The binder in this walk-through covers a patch of β-strands, along with some nearby loop residues, on a bacterial cupin type-2 domain-containing protein. It is a 68-residue minibinder that meets this surface with its own strands and a loop near its N-terminus.

Target sequence: MTGRWGEETGSSGVFTLYASGEPLNQGDPTEYERNTQFDNHYHDCDECWIIIEGRGQVISEGIPYEVSGGDCVATGRGHHHDFPWVQEPVLGIWFETTLEEEKRKGHLWNHTHGVARPLFDRV

Starting binder: GPNYTLVLPVAKPLEQSKSKNEEGETRYVFRYLLTYLVDGEDVDVIDDVLIDLDADLNVDVDVDVEEV

Co-folded model of the target and the binder:
């Protein structure tokens, strides 16, 4: 992350994630298995996920991490992140940093392609 | 500000609690110890995250950060 995590949150929300009968990655290509619908991507703001309930596997920059209730996942700008596998239905929250220098809260784009403007070099 | 790079992207909470706030929403409080790499040195940070979540899954997040 290029700034200290949590100094100012820009946007936040709740997500749920379940095992799907039609697993799908709508993002950048991956070489690992999945049972969820998600999109492997990156964007120009830092993001945190906090798992309230559930159990699964997140992947940050290609490295898998097992997560369960209470765990947080902190993703830096330009770092690919994905949630390909759920073992127990996940209820979580997400929040993103405000990009103060650019005067905006969170990234500009839907989570479909991993590219947000303005352009940054990947970290 | 300085660039912070997390040493590990996943952290388990040091402490956690669940309660109700004054409005009857579920309140979660999580405390994390995160280690960042800043200018070649490890910096430990305590993050306190307070989450208020209502029955319709509307969320309010407050984060307080303290370097150790």
């Amino acid at each position: 992350m290029t700034g200290r995590w949590g100094e100012e949150t820009g946007s936040s929300g709740v997500f749920t994630l379940y095992a799907s009968g039609e697993p799908l990655n709508q993002g950048d290509p991956t070489e690992y298995e999945r049972n969820t619908q998600f999109d492997n991507h990156y964007h120009d703001c830092d993001e945190c996920w906090i798992i309230i309930e559930g159990r699964g596997q997140v992947i940050s920059e290609g490295i898998p991490y097992e997560v369960s209730g209470g765990d947080c996942v902190a993703t830096g700008r330009g770092h690919h992140h994905d949630f390909p596998w759920v073992q127990e239905p996940v209820l979580g929250i997400w929040f993103e940093t405000t990009l103060e220098e650019e005067k905006r809260k969170g990234h500009l784009w839907n989570h479909t392609h991993g590219v947000a403007r303005p352009l940054f070099d990947r970290v | 500000g300085p660039n912070y790079t997390l040493v590990l992207p996943v952290a388990k909470p040091l402490e956690q609690s669940k309660s109700k706030n004054e409005e009857g929403e579920t309140r979660y409080v999580f405390r994390y110890l995160l280690t960042y790499l800043v200018d070649g040195e490890d910096v430990d940070v305590i993050d306190d995250v307070l989450i208020d979540l209502d029955a319709d899954l509307n969320v309010d997040v407050d984060v307080d950060v303290e370097e150790v």

Every structure and outcome here comes from computation, with nothing measured at the bench. Each mutant carries one swap in the binder and is compared with the baseline, the best design up to that point.

## Mutant 1: L34→S

Problem: L34, on the binder's second strand, only grazes the target's C72. What does L34→S do?

Solution: The mutant is predicted to bind worse. S34 has no steady target contact. Binder residues Y32, D47 and V49 pick up the target's W5, but contacts with its S60, I50 and F95 disappear. Leucine may support the surrounding packing in a way that small, polar serine cannot.

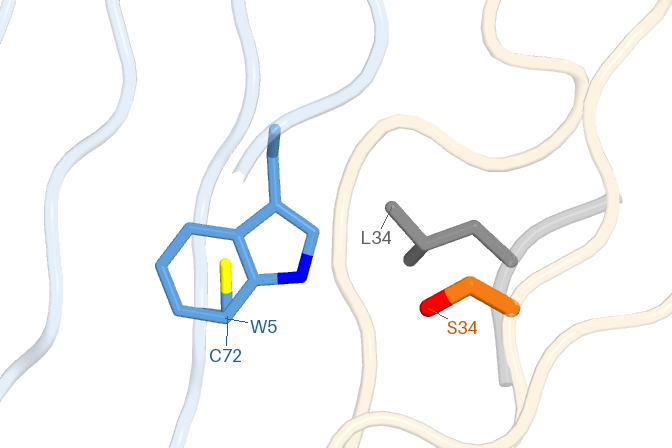
L34→S near the target's W5 and C72, with the old side chain in gray, the new one in orange and target residues in blue. Only one of the repeated predictions is pictured each time, with dashes for its possible hydrogen bonds; the text goes by what most predictions agree on, which may be fewer bonds.

## Mutant 2: A11→V

Problem: A11, in the binder's loop, makes a backbone-to-backbone hydrogen bond with the target's C72. How does A11→V fare?

Solution: Predicted binding is about the same. V11 keeps the bond, which uses no side-chain atoms and so probably tolerates either residue.

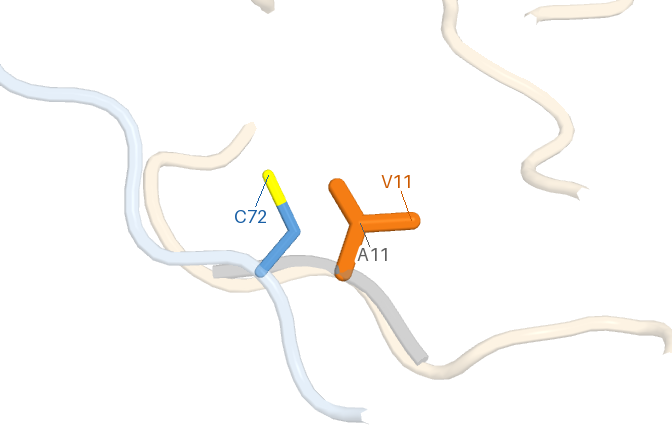
A11→V beside the target's C72.

## Mutant 3: L34→M

Problem: Back at L34 and its faint touch on the target's C72, what comes of L34→M?

Solution: There is no real change in predicted binding. M34 packs against the target's W5, as do the binder's Y32 and V49. Unlike serine, methionine is large and nonpolar, which may be why it can stand in for leucine.

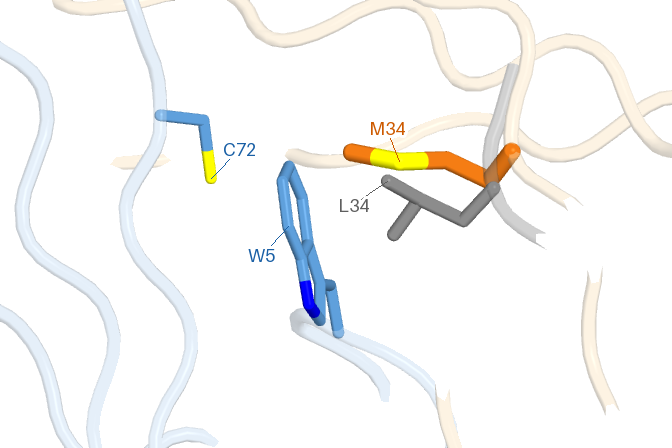
L34→M with the target's W5 and C72.

## Mutant 4: L57→G

Problem: L57, on the binder's fourth strand, rests against the target's V14. What happens when L57→G removes the side chain?

Solution: The mutant is predicted to bind about as well as the baseline. G57 hardly reaches V14, suggesting that leucine's contact contributes little.

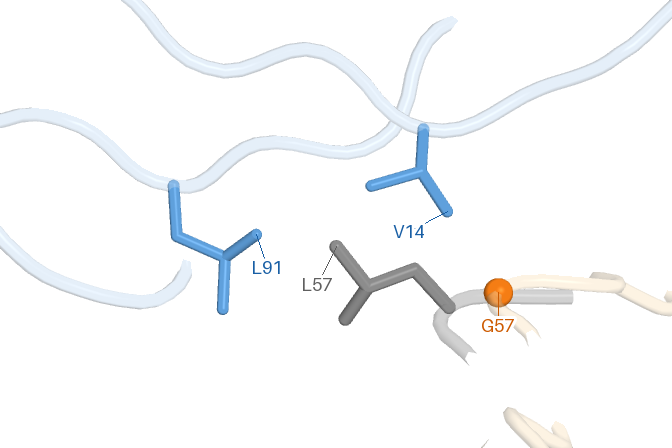
L57→G near the target's V14 and L91.

## Mutant 5: E67→K

Problem: E67, near the end of the binder's fourth strand, has no steady contact with the target. What does the charge reversal E67→K bring?

Solution: Predicted binding stays level. K67 finds no partner either, so the charge seems to matter little in this baseline.

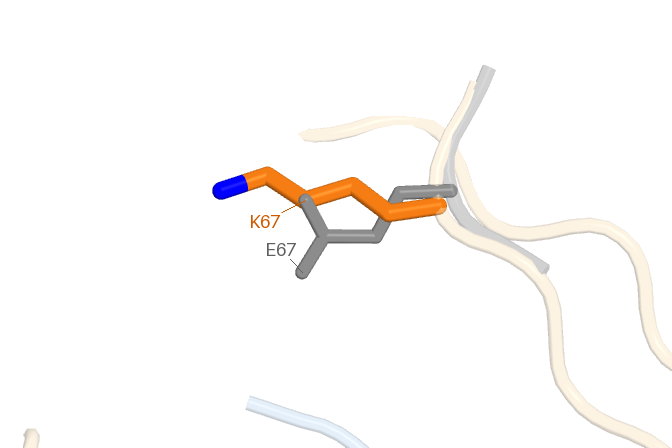
E67→K, with the old binder laid onto the new pose and no target residue near enough to draw.

## Mutant 6: V49→T

Problem: V49, on the binder's third strand, packs against the target's I50. V49→T keeps the shape but trades a methyl group for a hydroxyl. How does it do?

Solution: It is predicted to bind far worse. No reliable pose emerges, so the new contacts are unknown. One plausible reason is that a hydroxyl pressed against isoleucine would give up water without gaining a hydrogen bond.

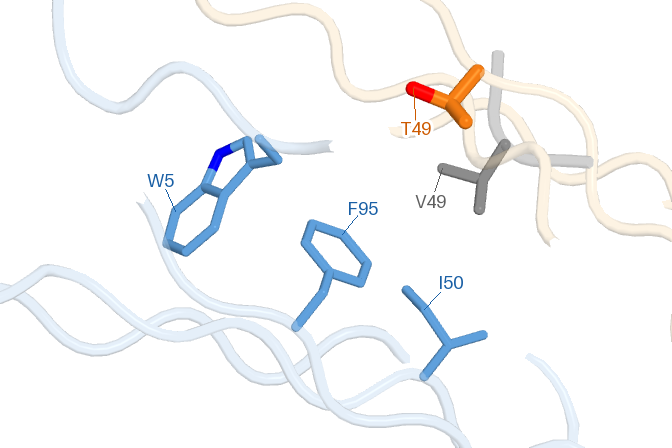
V49→T with the target's W5, I50 and F95.

## Mutant 7: V61→T

Problem: V61, on the binder's fourth strand, lies against the target's F95. What does V61→T do here?

Solution: The prediction is essentially unchanged. T61 still packs on F95, and the binder's Y36 gains a hydrogen bond to the backbone of the target's W5. This site may leave the hydroxyl better access to water than position 49 does.

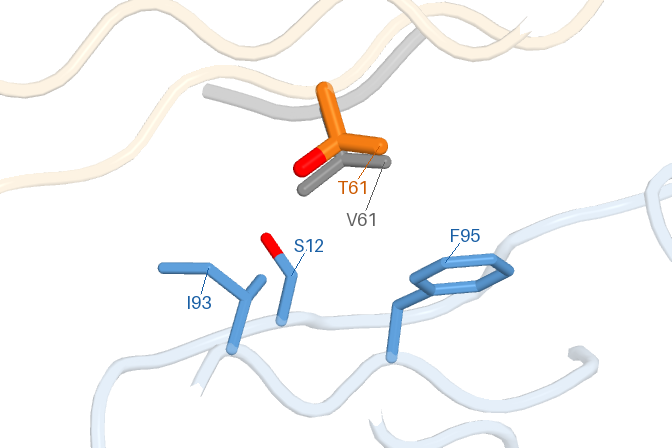
V61→T among the target's S12, I93 and F95.

## Mutant 8: Y32→D

Problem: Y32, on the binder's second strand, packs on the target's I50 and C72 and hydrogen-bonds to the backbone of its G70. What follows from Y32→D?

Solution: Predicted binding comes out about even. D32 has no steady target contact, and the pose shifts. The binder's L6 and P9 lose their packing, while its Y4 bonds to the backbone of the target's G76 and its T5 to the target's S60. These gains may offset the losses, so a level result need not mean that tyrosine was idle.

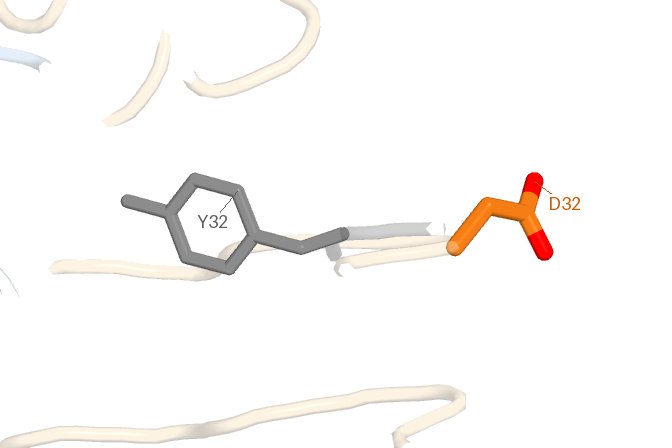
Y32→D, with the old binder overlaid on the new pose and no target residue close enough to show.

## Mutant 9: Y28→R

Problem: Y28, also on the binder's second strand, leans on the target's I52. How does Y28→R compare?

Solution: The two are predicted to bind similarly. R28 only brushes I52, while the binder's Y36 gains packing on the target's R4. The aromatic contact appears dispensable.

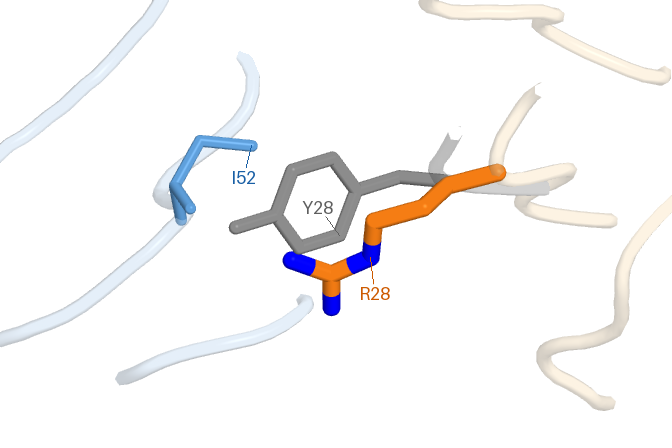
Y28→R next to the target's I52.

## Mutant 10: Y4→T

Problem: Y4, in the binder's N-terminal loop, packs against the target's G3 and R4. What is the effect of Y4→T?

Solution: Predicted binding holds steady, although T4 makes no lasting target contact. Packing between these two chain ends may be too loose to count for much.

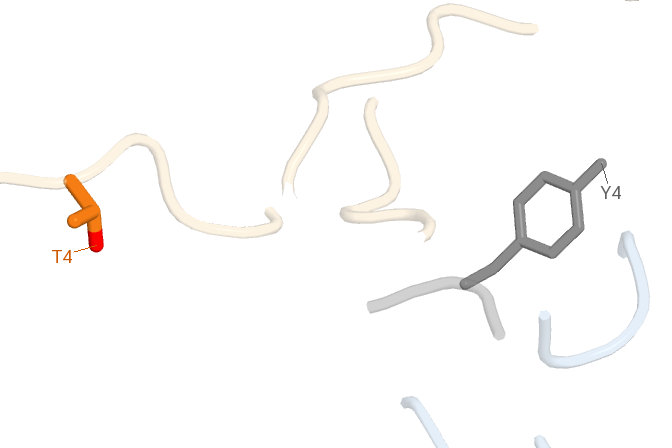
Y4→T, with the old binder laid onto the new pose and no target residue within drawing range.

## Mutant 11: N3→A

Problem: The binder's loop residue N3 has no steady partner on the target. What does N3→A change?

Solution: It changes little in the predicted binding. A3 has no partner either, so removing the amide presumably costs the interface nothing.

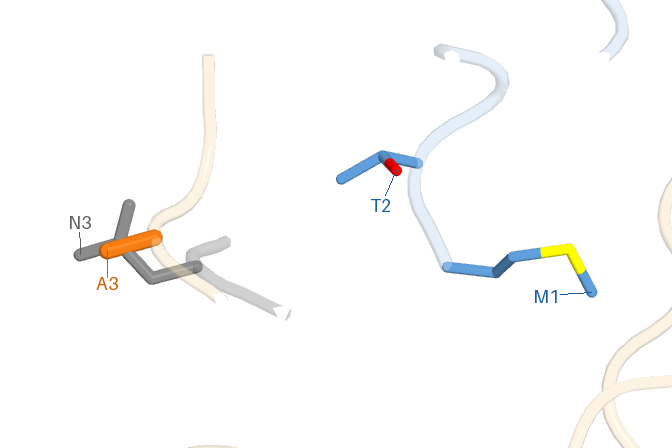
N3→A near the target's M1 and T2.

## Mutant 12: V63→A

Problem: V63, on the binder's fourth strand, packs against the target's F95. How does the smaller residue in V63→A fare?

Solution: The predicted result is a tie. A63 loses F95 and just grazes the target's W5. The binder's V61 also covers F95, which may make this contact expendable.

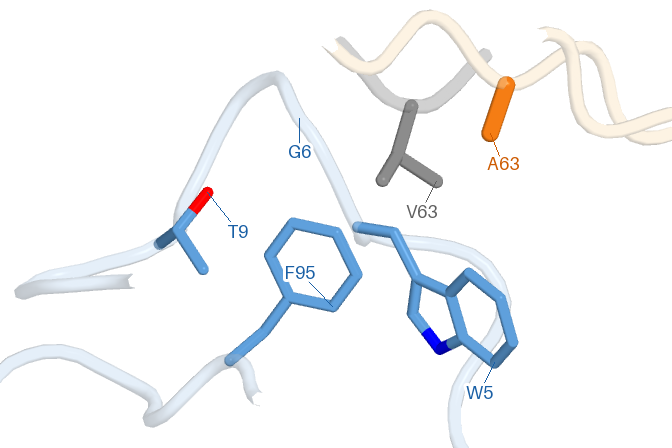
V63→A with the target's W5, G6, T9 and F95.

## Mutant 13: N3→T

Problem: The binder's N3 still lacks a steady target contact. What about N3→T?

Solution: Predicted binding again stays where it was. T3 does not engage the target, consistent with a position outside the working interface.

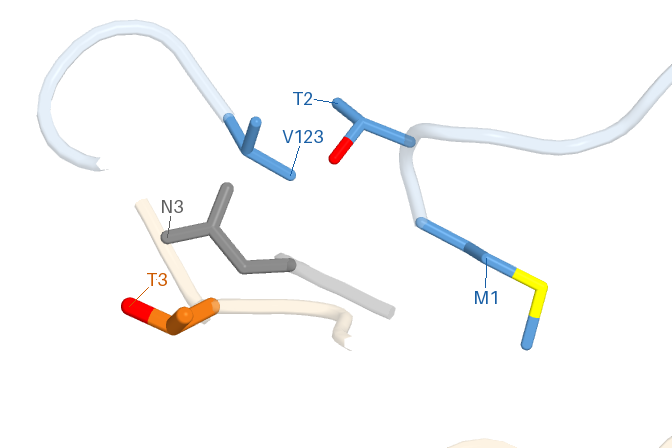
N3→T near the target's M1, T2 and V123.

## Mutant 14: L57→H

Problem: The binder's L57 packs on the target's V14. What happens when L57→H puts a polar ring there?

Solution: The mutant is predicted to bind better, and it becomes the baseline. H57 packs on V14 just as leucine did, so the contacts do not explain the gain. Since glycine matched leucine, this may be a partly exposed spot where a greasy chain earns little and a ring that can both pack and face water does more.

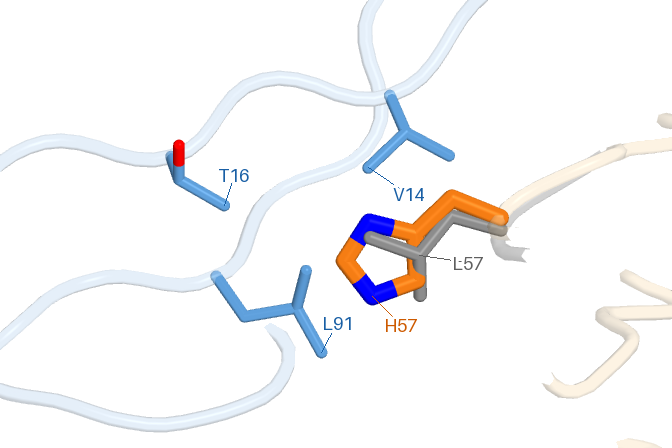
L57→H with the target's V14, T16 and L91.

## Mutant 15: E67→R

Problem: In the baseline that now carries H57, the binder's E67 packs against the target's W5. What does E67→R do?

Solution: This swap is predicted to weaken binding. R67 has no steady target contact. Losing W5 is a possible cause, and it would fit the neutral lysine result, obtained when E67 had no such contact to lose.

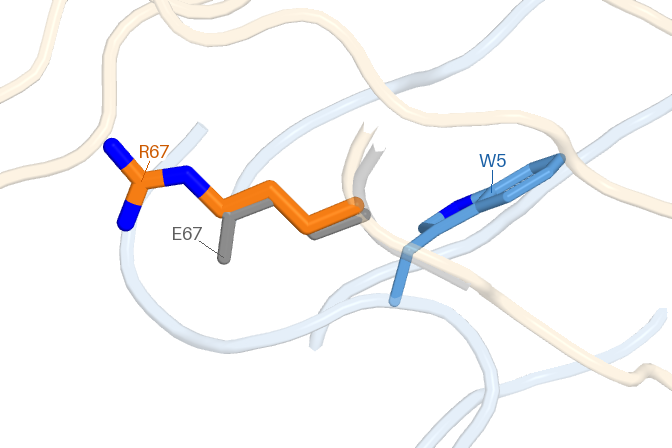
E67→R near the target's W5.

## Mutant 16: E67→I

Problem: With the binder's E67 still against the target's W5, how does the nonpolar swap E67→I perform?

Solution: It too is predicted to bind worse. I67 does not hold on to the target, and the binder's P9, V63 and V65 lose packing on the target's S60, F95 and W5, respectively. Positive charge alone therefore seems an unlikely explanation for the trouble at this position.

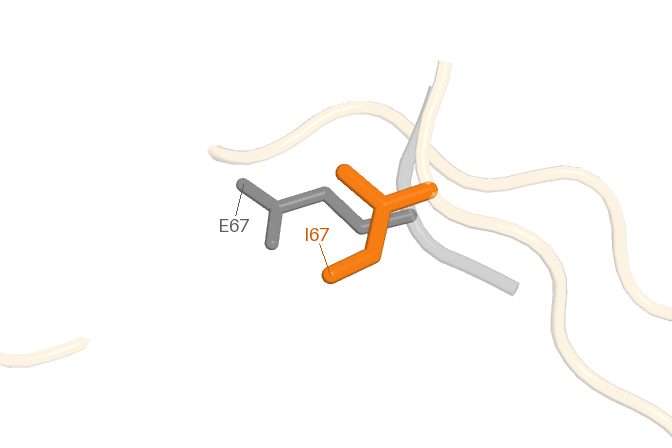
E67→I, with the old binder overlaid on the new pose and no target residue near enough to appear.

## Mutant 17: P9→W

Problem: P9, in the binder's loop, packs on the target's S60 and Y65 and shares a backbone hydrogen bond with its A74. What comes of P9→W?

Solution: The mutant is predicted to bind much worse. W9 keeps the backbone bond but loses the packing, and the pose shifts. The binder's L6, V10 and H57 come away from the target's A74, V67 and V14. New contacts, including a salt bridge from binder K18 to target E53, do not compensate. Compact, rigid proline probably seats the loop in a way that bulky tryptophan cannot.

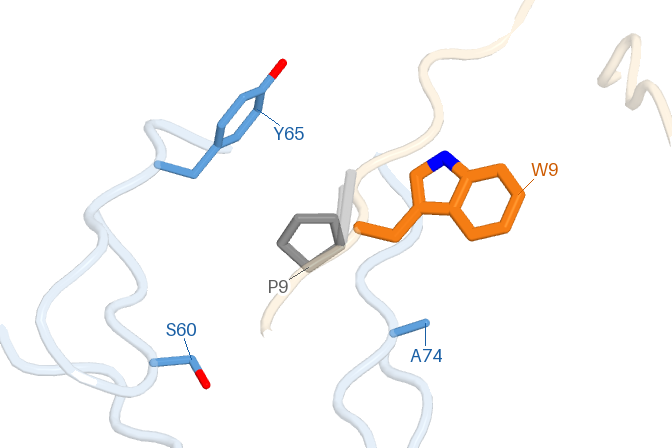
P9→W with the target's S60, Y65 and A74.

## Mutant 18: F30→L

Problem: F30, on the binder's second strand, packs against the target's I50, I52 and G70. How does F30→L turn out?

Solution: Predicted binding improves, and the swap is kept. L30 packs only on I50, and the binder's V65 loses the target's W5, so added contact is not the explanation. The smaller, still nonpolar leucine may simply fit against I50 with less strain.

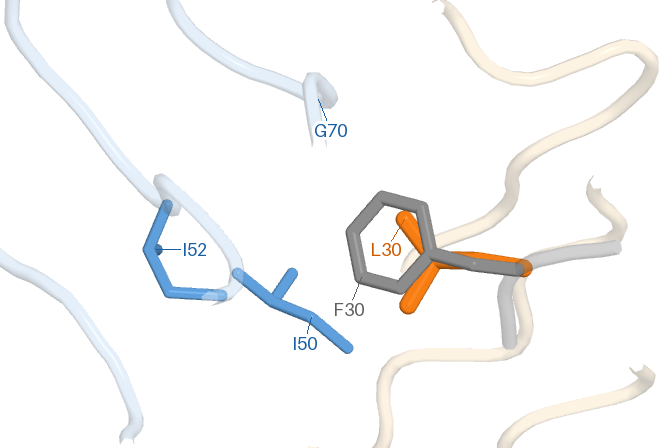
F30→L with the target's I50, I52 and G70.

## What this target wants

The best design carries L57→H/F30→L. It is predicted to bind far better than the starting binder, and its modelled interface is a confident one.

Final binder: GPNYTLVLPVAKPLEQSKSKNEEGETRYVLRYLLTYLVDGEDVDVIDDVLIDLDADHNVDVDVDVEEV

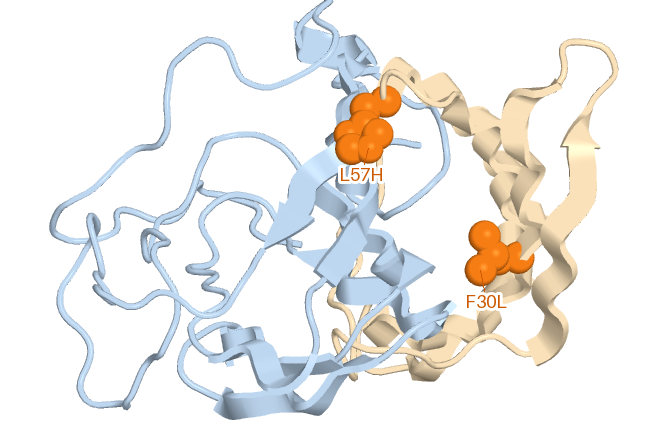
The final complex, with the target in pale blue, the binder in pale orange and the changed side chains as orange spheres.

The predictions favor nonpolar side chains over the target's I50 and I93, supplied by binder residues L30, V49, I51, L53 and V59. Leucine is preferred to phenylalanine at 30, and valine strongly to threonine at 49. Nearby, they favor histidine at 57 against the target's V14, and leucine or methionine over serine at 34.

They also favor keeping the binder's loop seated, with compact P9 against the target's S60 and Y65, and backbone bonds from binder positions 9 and 11 to the target's A74 and C72. Binder V10's nonpolar packing and K12's salt bridge to the target's D71 persist in the final model, though neither residue was varied.

Binder positions 3, 4, 11, 28, 61 and 63 tolerate the swaps tried, as does 32 at the price of a shifted pose. The computed results argue against a hydroxyl at 49, a bulky ring at 9 and, with H57 present, arginine or isoleucine in place of E67.